Client: The target is a TfoX/Sxy family transcriptional regulator from Pseudomonadota, possibly just one domain of it: MTQSKRAEALAEHYVDQLASWAHISTRPLFGACGLYRQGHVFAMVWQGALYFKVDDDSRLAYVAAQSHTLGYVSNGEQHALKSYWEVPADVVEDRETLCLWAERAYQIALQGGKH

The starting binder is a nanobody, numbered sequentially along its chain: QVQLVESGGGPVEAGGSLRLSCAASGRTISNYALAWFRQAPGKEREFLSVLLWRVGMASIADSVKGRFTMSRDPAKITVYLQMNGLKPEDTAVYYCAAARWTEDNLEPEGIEFDDWGQGTQVTVSS

Folding the sequences together gives this model.
């Protein structure tokens, strides 16, 4: 199973977990699987983990949970998407909390595309 | 401006393979997307693939998925297009392009490319 197909399978799991919150579509996005609400990507599944879109305010909760951006560090260089952070395990495991964090990520995504 | 130089084109028999290279220079490209396009005679320019330089993640157009792969070599500041299973309809001039990108505009089709190479000819004989 390719990495893209593994990401798609995990993404479908999260679509099911979030179904009470919103209709979510998925599509491939640069080797990840993007999760979209109303045409706006708010989350990605990449290499076995779920990442939500964050802004400066919402990042504080992710930092407090010792989360990290989507990507990796190689030879001292950061190869990361700065606005996508891994959703903490305790959030992923609690549907109500996951939906609250997804709503915040979606609201941040709606603000994207500004100049 | 990012300067882009393509190489690796040429004649190839149907079913064959080629690897195109695009060397980038002129400025730091960490916040750039690099892309491959092609244009066959009498047709519009066609998007093939795009790579986000800083993260090394790439997207490939459905029309060539499974046959073409995009990659990079950070040490040479170069992106590659590996083309396998070539067909006569792949005959075209292949162009490398570059654009600044942001995480608010991740859709590959929505990236507007400002810097272009001169192109390299690929000719696939039947």
């Amino acid at each position: 199973m390719t990495q893209s197909k593994r990401a798609e399978a995990l993404a479908e799991h999260y679509v099911d977990q979030l179904a009470s919150w919103a209709h979510i579509s998925t599509r491939p996005l640069f080797g990840a699987c993007g999760l979209y609400r109303q045409g706006h990507v708010f989350a990605m599944v990449w290499q076995g983990a779920l990442y939500f879109k964050v802004d400066d305010d919402s990042r504080l909760a992710y930092v407090a949970a010792q989360s990290h951006t989507l990507g990796y560090v190689s030879n001292g260089e950061q190869h990361a998407l700065k606005s996508y952070w891994e959703v903490p395990a305790d959030v992923v495991e609690d549907r109500e909390t996951l939906c609250l964090w997804a709503e915040r990520a979606y609201q941040i995504a709606l603000q994207g595309g500004k100049h | 401006q990012v300067q882009l130089v393509e190489s690796g084109g040429g004649p190839v028999e149907a079913g064959g393979s080629l690897r195109l290279s695009c060397a980038a220079s002129g400025r730091t490209i960490s916040n750039y997307a690099l892309a491959w396009f092609r244009q066959a005679p009498g047709k519009e320019r066609e998007f093939l693939s795009v790579l986000l330089w800083r993260v090394g993640m790439a997207s490939i157009a459905d029309s060539v998925k499974g046959r073409f792969t995009m990659s990079r070599d950070p040490a040479k500041i170069t992106v590659y297009l590996q083309m396998n299973g070539l067909k006569p309809e792949d005959t075209a001039v292949y162009y490398c392009a570059a654009a600044r990108w942001t995480e608010d505009n991740l859709e590959p089709e929505g990236i507007e490319f400002d810097d272009w190479g001169q192109g390299t000819q690929v000719t696939v004989s039947s």

Consultant: Every structure and binding outcome discussed here is a computational prediction, not a measurement.

Client: What happens to affinity when the binder takes two mutations, alanine 58 to threonine and glycine 110 to serine?

Consultant: Predicted affinity rises, and this design becomes the baseline. In CDR2, Thr58 only grazes the target's Phe30 and Gly31, as alanine did. Position 110, in CDR3, makes no lasting contact either way. Both new residues restrict the backbone more, which might steady the loops, but the contacts don't explain the gain.

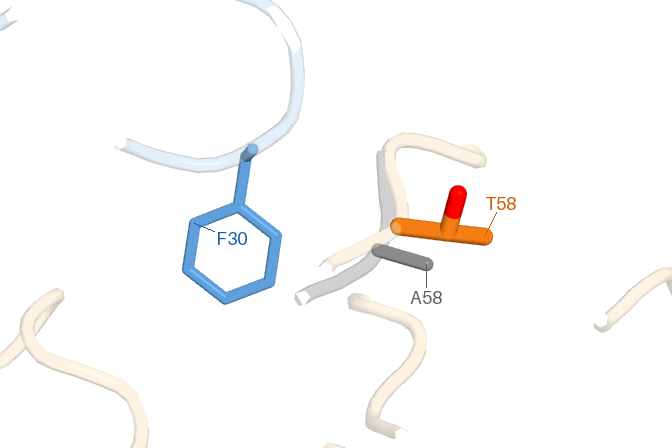
Alanine 58 to threonine beside the target's Phe30, with the old side chain in gray, the new one in orange and target residues in blue. The close-ups each come from a single predicted structure, whose polar contacts are dashed; the text counts only contacts that most of the models share.

Client: How would you categorise leucine 52 to tyrosine with aspartate 104 to phenylalanine?

Consultant: Strongly affinity-reducing, by prediction. In the baseline, CDR2's Leu52 rests against the target's Phe30, while CDR3's Asp104 forms a salt bridge with target Lys53 and touches Gly112. The variant has no reliable placement on the target. Phenylalanine cannot pair with lysine's charge as aspartate does, and tyrosine may crowd Phe30, so either could be responsible.

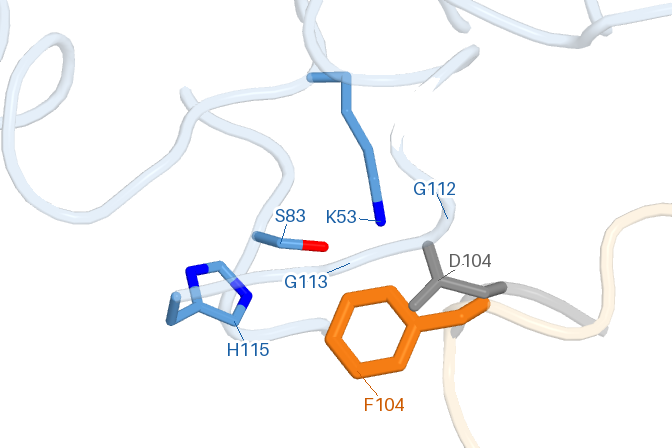
Aspartate 104 to phenylalanine, laid onto the baseline's pose, near target Lys53, Ser83 and Gly112.

Client: Weaker or stronger: the binder with serine 59 to asparagine and glutamate 107 to tryptophan?

Consultant: Much weaker in the prediction, with no dependable binding position. Ser59, in CDR2, lies against the target's Phe30. Glu107, in CDR3, leans on Tyr36 in a target strand and hydrogen-bonds to it. Tryptophan replaces that hydrogen-bond acceptor with a bulky ring system, and asparagine puts a larger polar group beside Phe30.

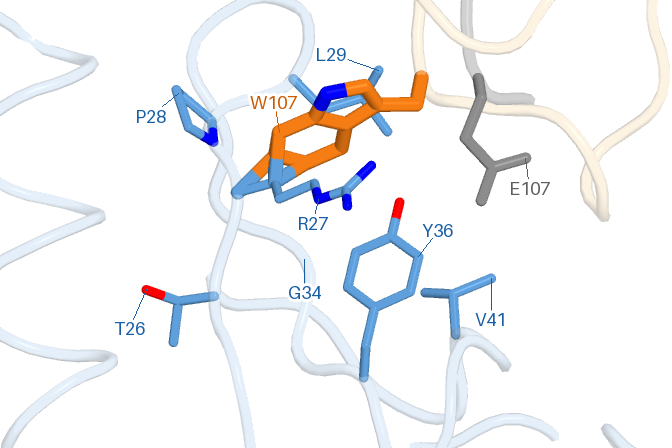
Glutamate 107 to tryptophan, with target residues including Arg27, Leu29 and Tyr36.

Client: How does alanine 99 to glycine, with glutamate 107 to aspartate, compare with the baseline?

Consultant: It is predicted to underperform badly, and its placement is uncertain. The binder's Ala99, near the start of CDR3, has no regular contact to lose. Aspartate keeps the charge of Glu107 but is one carbon shorter, so it may fail to reach the target's Tyr36. Glycine could also loosen the loop, and this round cannot separate the two effects.

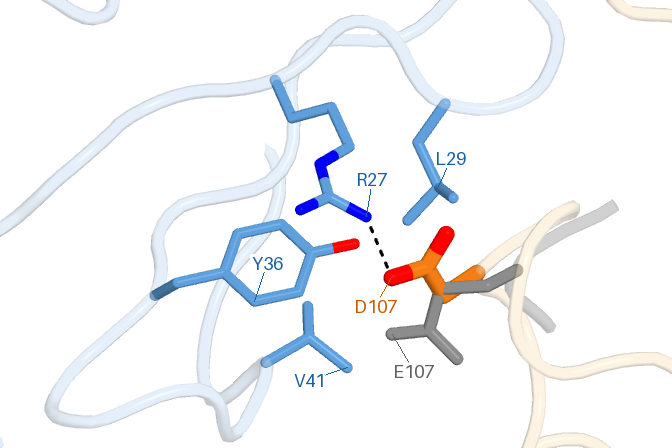
Glutamate 107 to aspartate, with target Arg27, Leu29, Tyr36 and Val41.

Client: What do leucine 52 to phenylalanine and glutamate 107 to glutamine do to affinity?

Consultant: Computed affinity falls sharply, and no convincing complex emerges. Glutamine has the reach of the binder's Glu107 and could still hydrogen-bond to the target's Tyr36, but it lacks the negative charge that may suit nearby Arg27. At binder position 52, a rigid ring may fit against the target's Phe30 less well than leucine does.

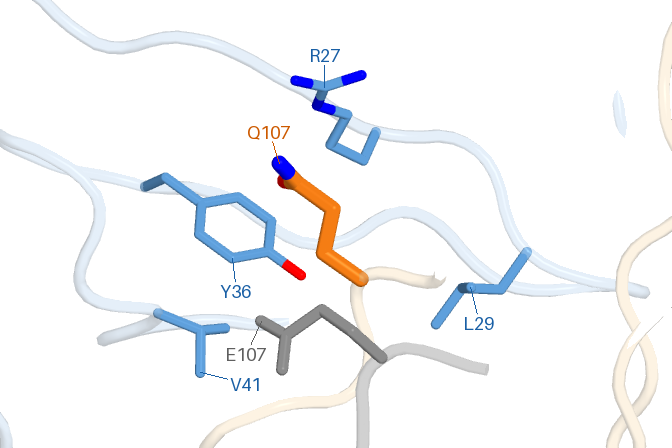
Glutamate 107 to glutamine, with target Arg27, Leu29, Tyr36 and Val41.

Client: Which category fits leucine 52 to tryptophan plus serine 59 to valine?

Consultant: Affinity-reducing, by a wide predicted margin. Both original CDR2 residues touch the target's Phe30, and with both enlarged the binder has no trustworthy pose. More hydrophobic surface might seem attractive beside a phenylalanine, but the binder's Val50, Met57 and Pro108 already gather around that ring, so there may be little room.

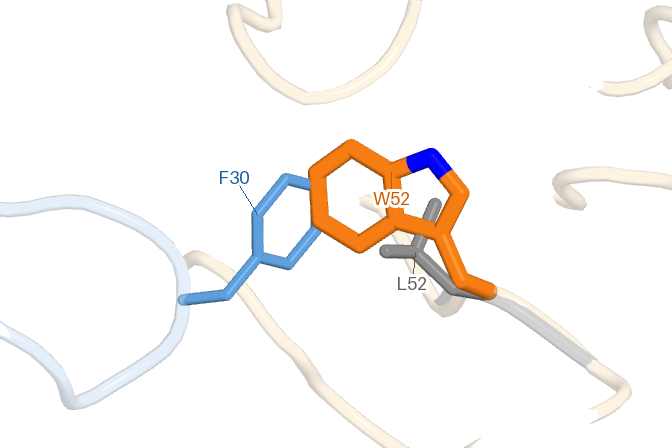
Leucine 52 to tryptophan, laid onto the baseline's pose, beside target Phe30.

Client: Is binding weaker or stronger with arginine 54 to proline and glutamate 103 to aspartate?

Consultant: Far weaker, as modelled, with the binding position unresolved. CDR2's Arg54 hydrogen-bonds through its backbone to the target's His79, bonds to the backbone of Ala80, and lies along Lys82 despite their like charges. CDR3's Glu103 touches target Leu81 and Lys82, and hydrogen-bonds to the Lys82 and Ser83 backbone and the Ser83 side chain. Proline has no backbone hydrogen to donate and constrains the loop, while aspartate may be too short for that network.

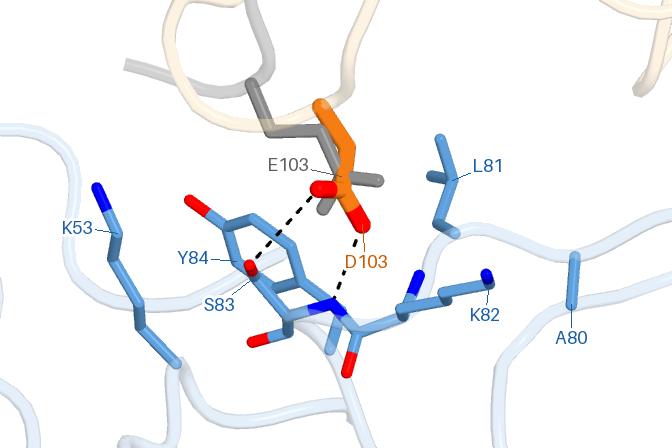
Glutamate 103 to aspartate, with target Lys53 and the stretch from Ala80 to Tyr84.

Client: How do you rate asparagine 31 to aspartate, with alanine 99 to glycine, against the baseline?

Consultant: It is predicted to outperform it, and both mutations join the baseline. Neither position 31, in CDR1, nor position 99 holds a steady contact before or after, and the binder's Leu106 even loses its contact with target Leu29. The contacts leave the gain unexplained. Since Gly99 is acceptable here, Asp107 looks the likelier cause of the earlier loss when those two were paired.

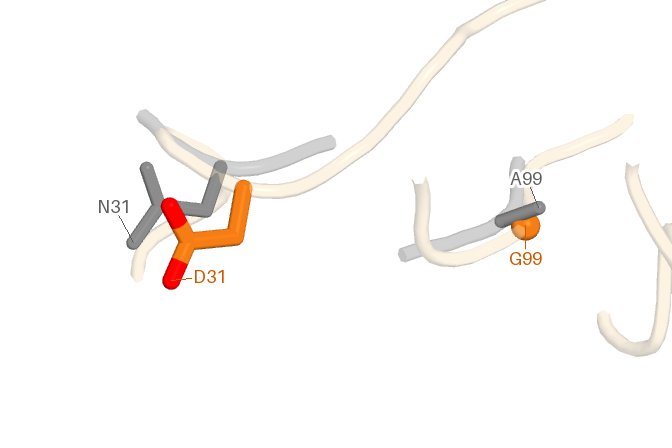
Asparagine 31 to aspartate and alanine 99 to glycine, with no target residue close enough to draw.

Client: What happens to affinity with serine 59 to isoleucine and glutamate 107 to glutamine?

Consultant: It is expected to drop steeply, and the variant cannot be placed reliably. In this baseline, Glu107 nestles against the target's Arg27 and Tyr36 and hydrogen-bonds to the tyrosine. A neutral amide may suit that spot less well, and isoleucine may be too big for Ser59's place beside target Phe30. Gln107 is common to two heavy losses, though each also alters a Phe30 contact.

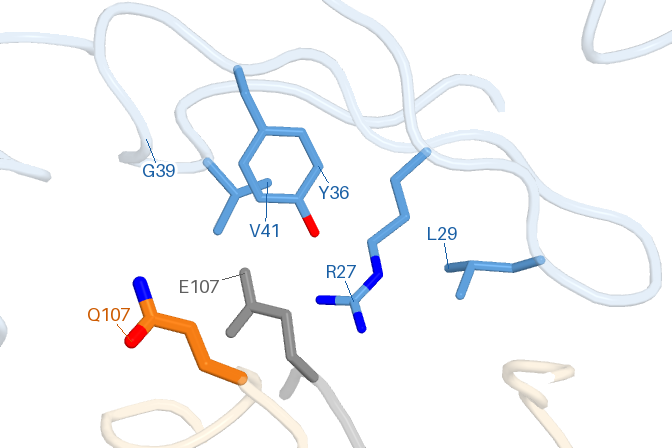
Glutamate 107 to glutamine, with target residues including Arg27, Tyr36 and Gly39.

Client: How would you class threonine 28 to serine with serine 30 to asparagine?

Consultant: Affinity-neutral, as far as the prediction can tell, so the baseline stays. Both binder positions are in CDR1, and neither the old nor the new residues engage the target consistently. Exchanging small polar side chains away from the interface plausibly changes little.

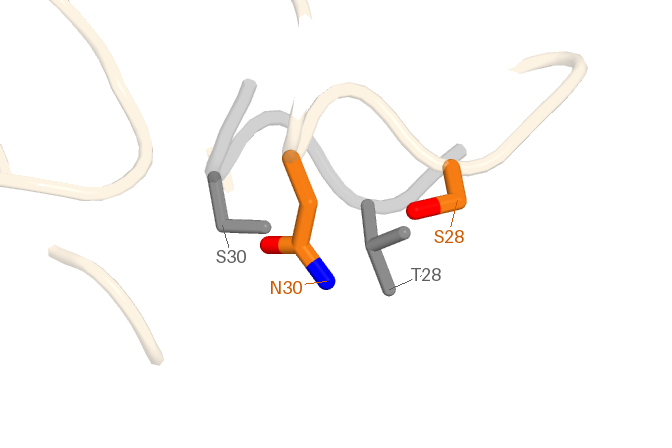
Threonine 28 to serine and serine 30 to asparagine, with no target residue near enough to show.

Client: Weaker or stronger with valine 55 to glycine and serine 110 to glutamate?

Consultant: Predicted to be much weaker, with no well-defined complex. Val55, in CDR2, fits against the target's His79, Ala80 and Leu81. Glycine removes that hydrophobic side chain and makes the loop more flexible. The binder's Ser110 has no contact to lose, although glutamate there adds charge to an already acidic CDR3 and may contribute.

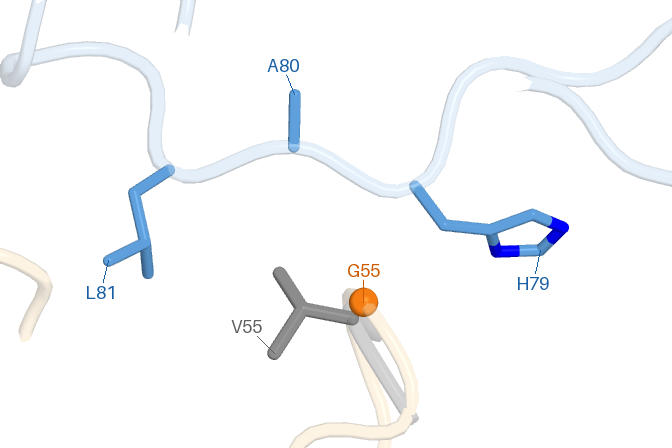
Valine 55 to glycine, laid onto the baseline's pose, with target His79, Ala80 and Leu81.

Client: How does serine 59 to tryptophan, with proline 108 to glutamine, measure up to the baseline?

Consultant: It probably falls far short, and the prediction offers no credible pose. Ser59 and Pro108 meet the target's Phe30 from CDR2 and CDR3 respectively. Tryptophan demands much more space than serine, while glutamine gives up proline's nonpolar ring and its grip on loop shape. Either could spoil the fit.

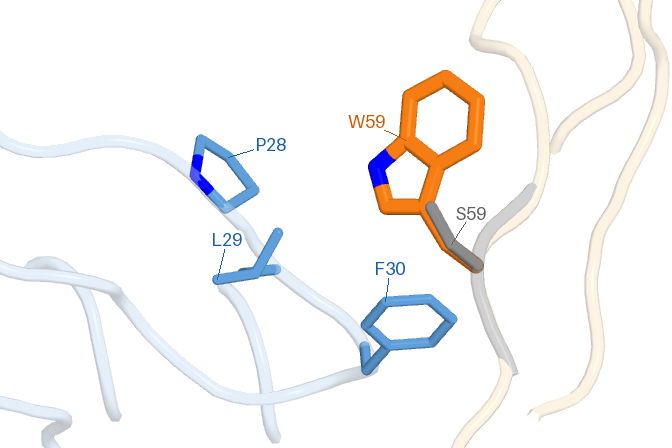
Serine 59 to tryptophan, laid onto the baseline's pose, with target Pro28, Leu29 and Phe30.

Client: Where does affinity go with valine 55 to isoleucine and glutamate 109 to serine?

Consultant: Down a long way, in the prediction. Ile55 keeps valine's three contacts and also reaches the target's Leu70, and binder Leu106 regains target Leu29. However, binder Met57 loses Leu70 and Leu81, and the framework's Arg72 loses a hydrogen bond to target His79. In CDR3, Ser109 gives up glutamate's salt bridge with target Arg27. That missing charge pair is a plausible cause, though isoleucine may also displace its neighbours.

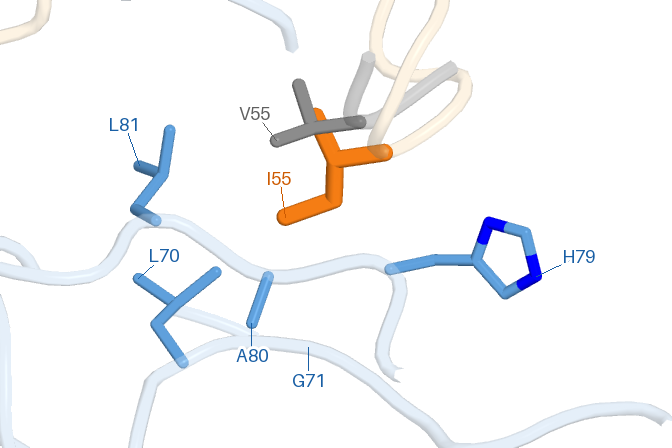
Valine 55 to isoleucine, with target residues including Leu70, His79, Ala80 and Leu81.

Client: What category do threonine 58 to serine and glutamate 109 to arginine fall into?

Consultant: Heavily affinity-reducing, as computed. Ser58 brushes the target's Phe30 and Gly31 just as threonine does. Arg109 has no stable contact, and carries the same charge as glutamate's former partner, target Arg27. The binder's Glu107 now forms a salt bridge with Arg27 but no longer lies snugly against it, and binder Arg72 loses its bond to His79. Both replacements of Glu109 accompany large losses, suggesting that its salt bridge matters.

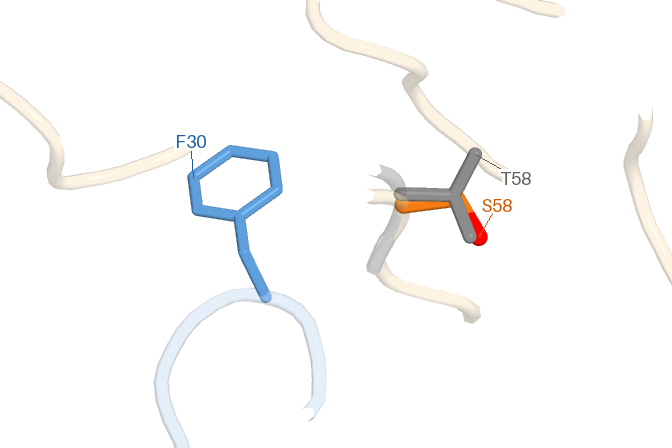
Threonine 58 to serine, beside target Phe30.

Client: Is the binder weaker or stronger with leucine 52 to valine and arginine 54 to proline?

Consultant: Far weaker by prediction, with no settled position on the target. Valine is shorter than Leu52 and may not reach the target's Phe30, while proline would disrupt Arg54's hydrogen bonds to His79 and Ala80. Smaller and larger residues at binder position 52 both appear in poor variants, hinting at a close fit, but always alongside another mutation at the interface.

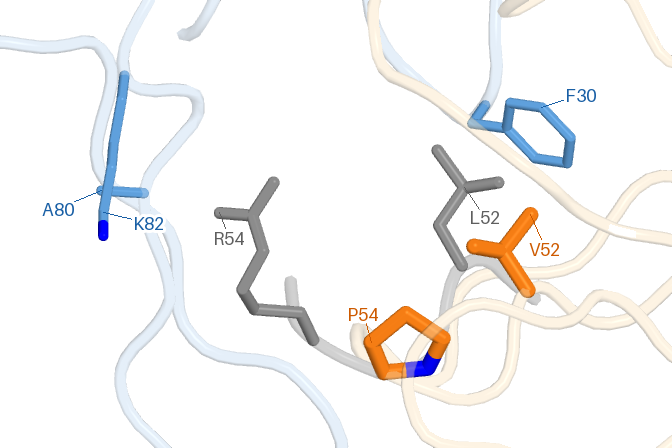
Arginine 54 to proline and leucine 52 to valine, with target Phe30, Ala80 and Lys82.

Client: How does glycine 56 to arginine, with proline 108 to arginine, fare against the baseline?

Consultant: It is predicted to underperform. In CDR2, Arg56 gains a contact with the target's Tyr72, where glycine had none. Arg108, however, only skims the target's Phe30, which proline sat firmly against, and the binder's Arg72 loses its bond to His79. The new contact apparently fails to offset the losses.

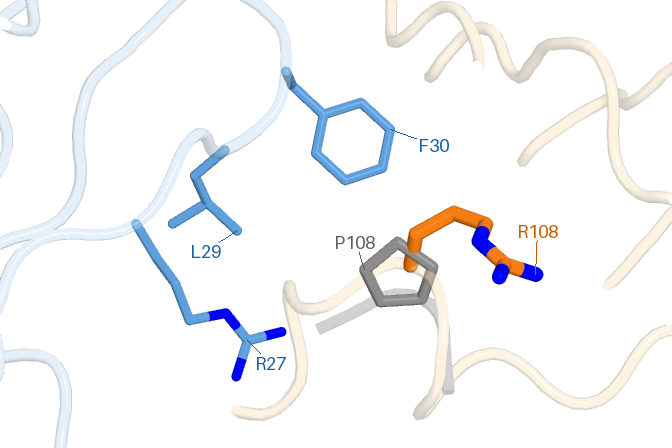
Proline 108 to arginine, with target Arg27, Leu29 and Phe30.

Client: Which design is best overall?

Consultant: The baseline from round eight, carrying Asp31, Thr58, Gly99 and Ser110: QVQLVESGGGPVEAGGSLRLSCAASGRTISDYALAWFRQAPGKEREFLSVLLWRVGMTSIADSVKGRFTMSRDPAKITVYLQMNGLKPEDTAVYYCAAGRWTEDNLEPESIEFDDWGQGTQVTVSS

It is predicted to bind far better than the start, with moderate confidence in the interface. None of its four mutations makes a firm target contact, so their benefit may be indirect.

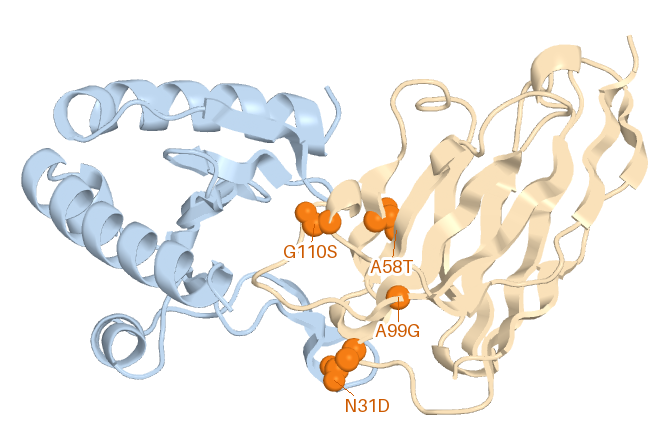
The whole final complex, with the target in pale blue, the binder in pale orange and side chains that differ from the start as orange spheres.

Client: What does this target want from a binder?

Consultant: The predictions favor surrounding the target's Phe30 with the binder's nonpolar Val50, Leu52, Met57 and Pro108, plus a small Ser59. Along the target's His79 to Ser83, they favor a compact hydrophobic Val55, contact with Leu81 from Trp101 and Leu106, and hydrogen bonds from Arg54, Arg72 and Glu103. They also favor acidic binder residues: Asp104 for the target's Lys53, Glu107 for Tyr36 and Glu109 for Arg27.

They disfavor extra bulk around Phe30, proline at binder position 54, stripping the side chain from 55, and shortening or neutralising the contacting glutamates. Because the mutations come in pairs, these individual preferences remain inferences. The predicted gains come from modest changes that leave the main contact residues in place.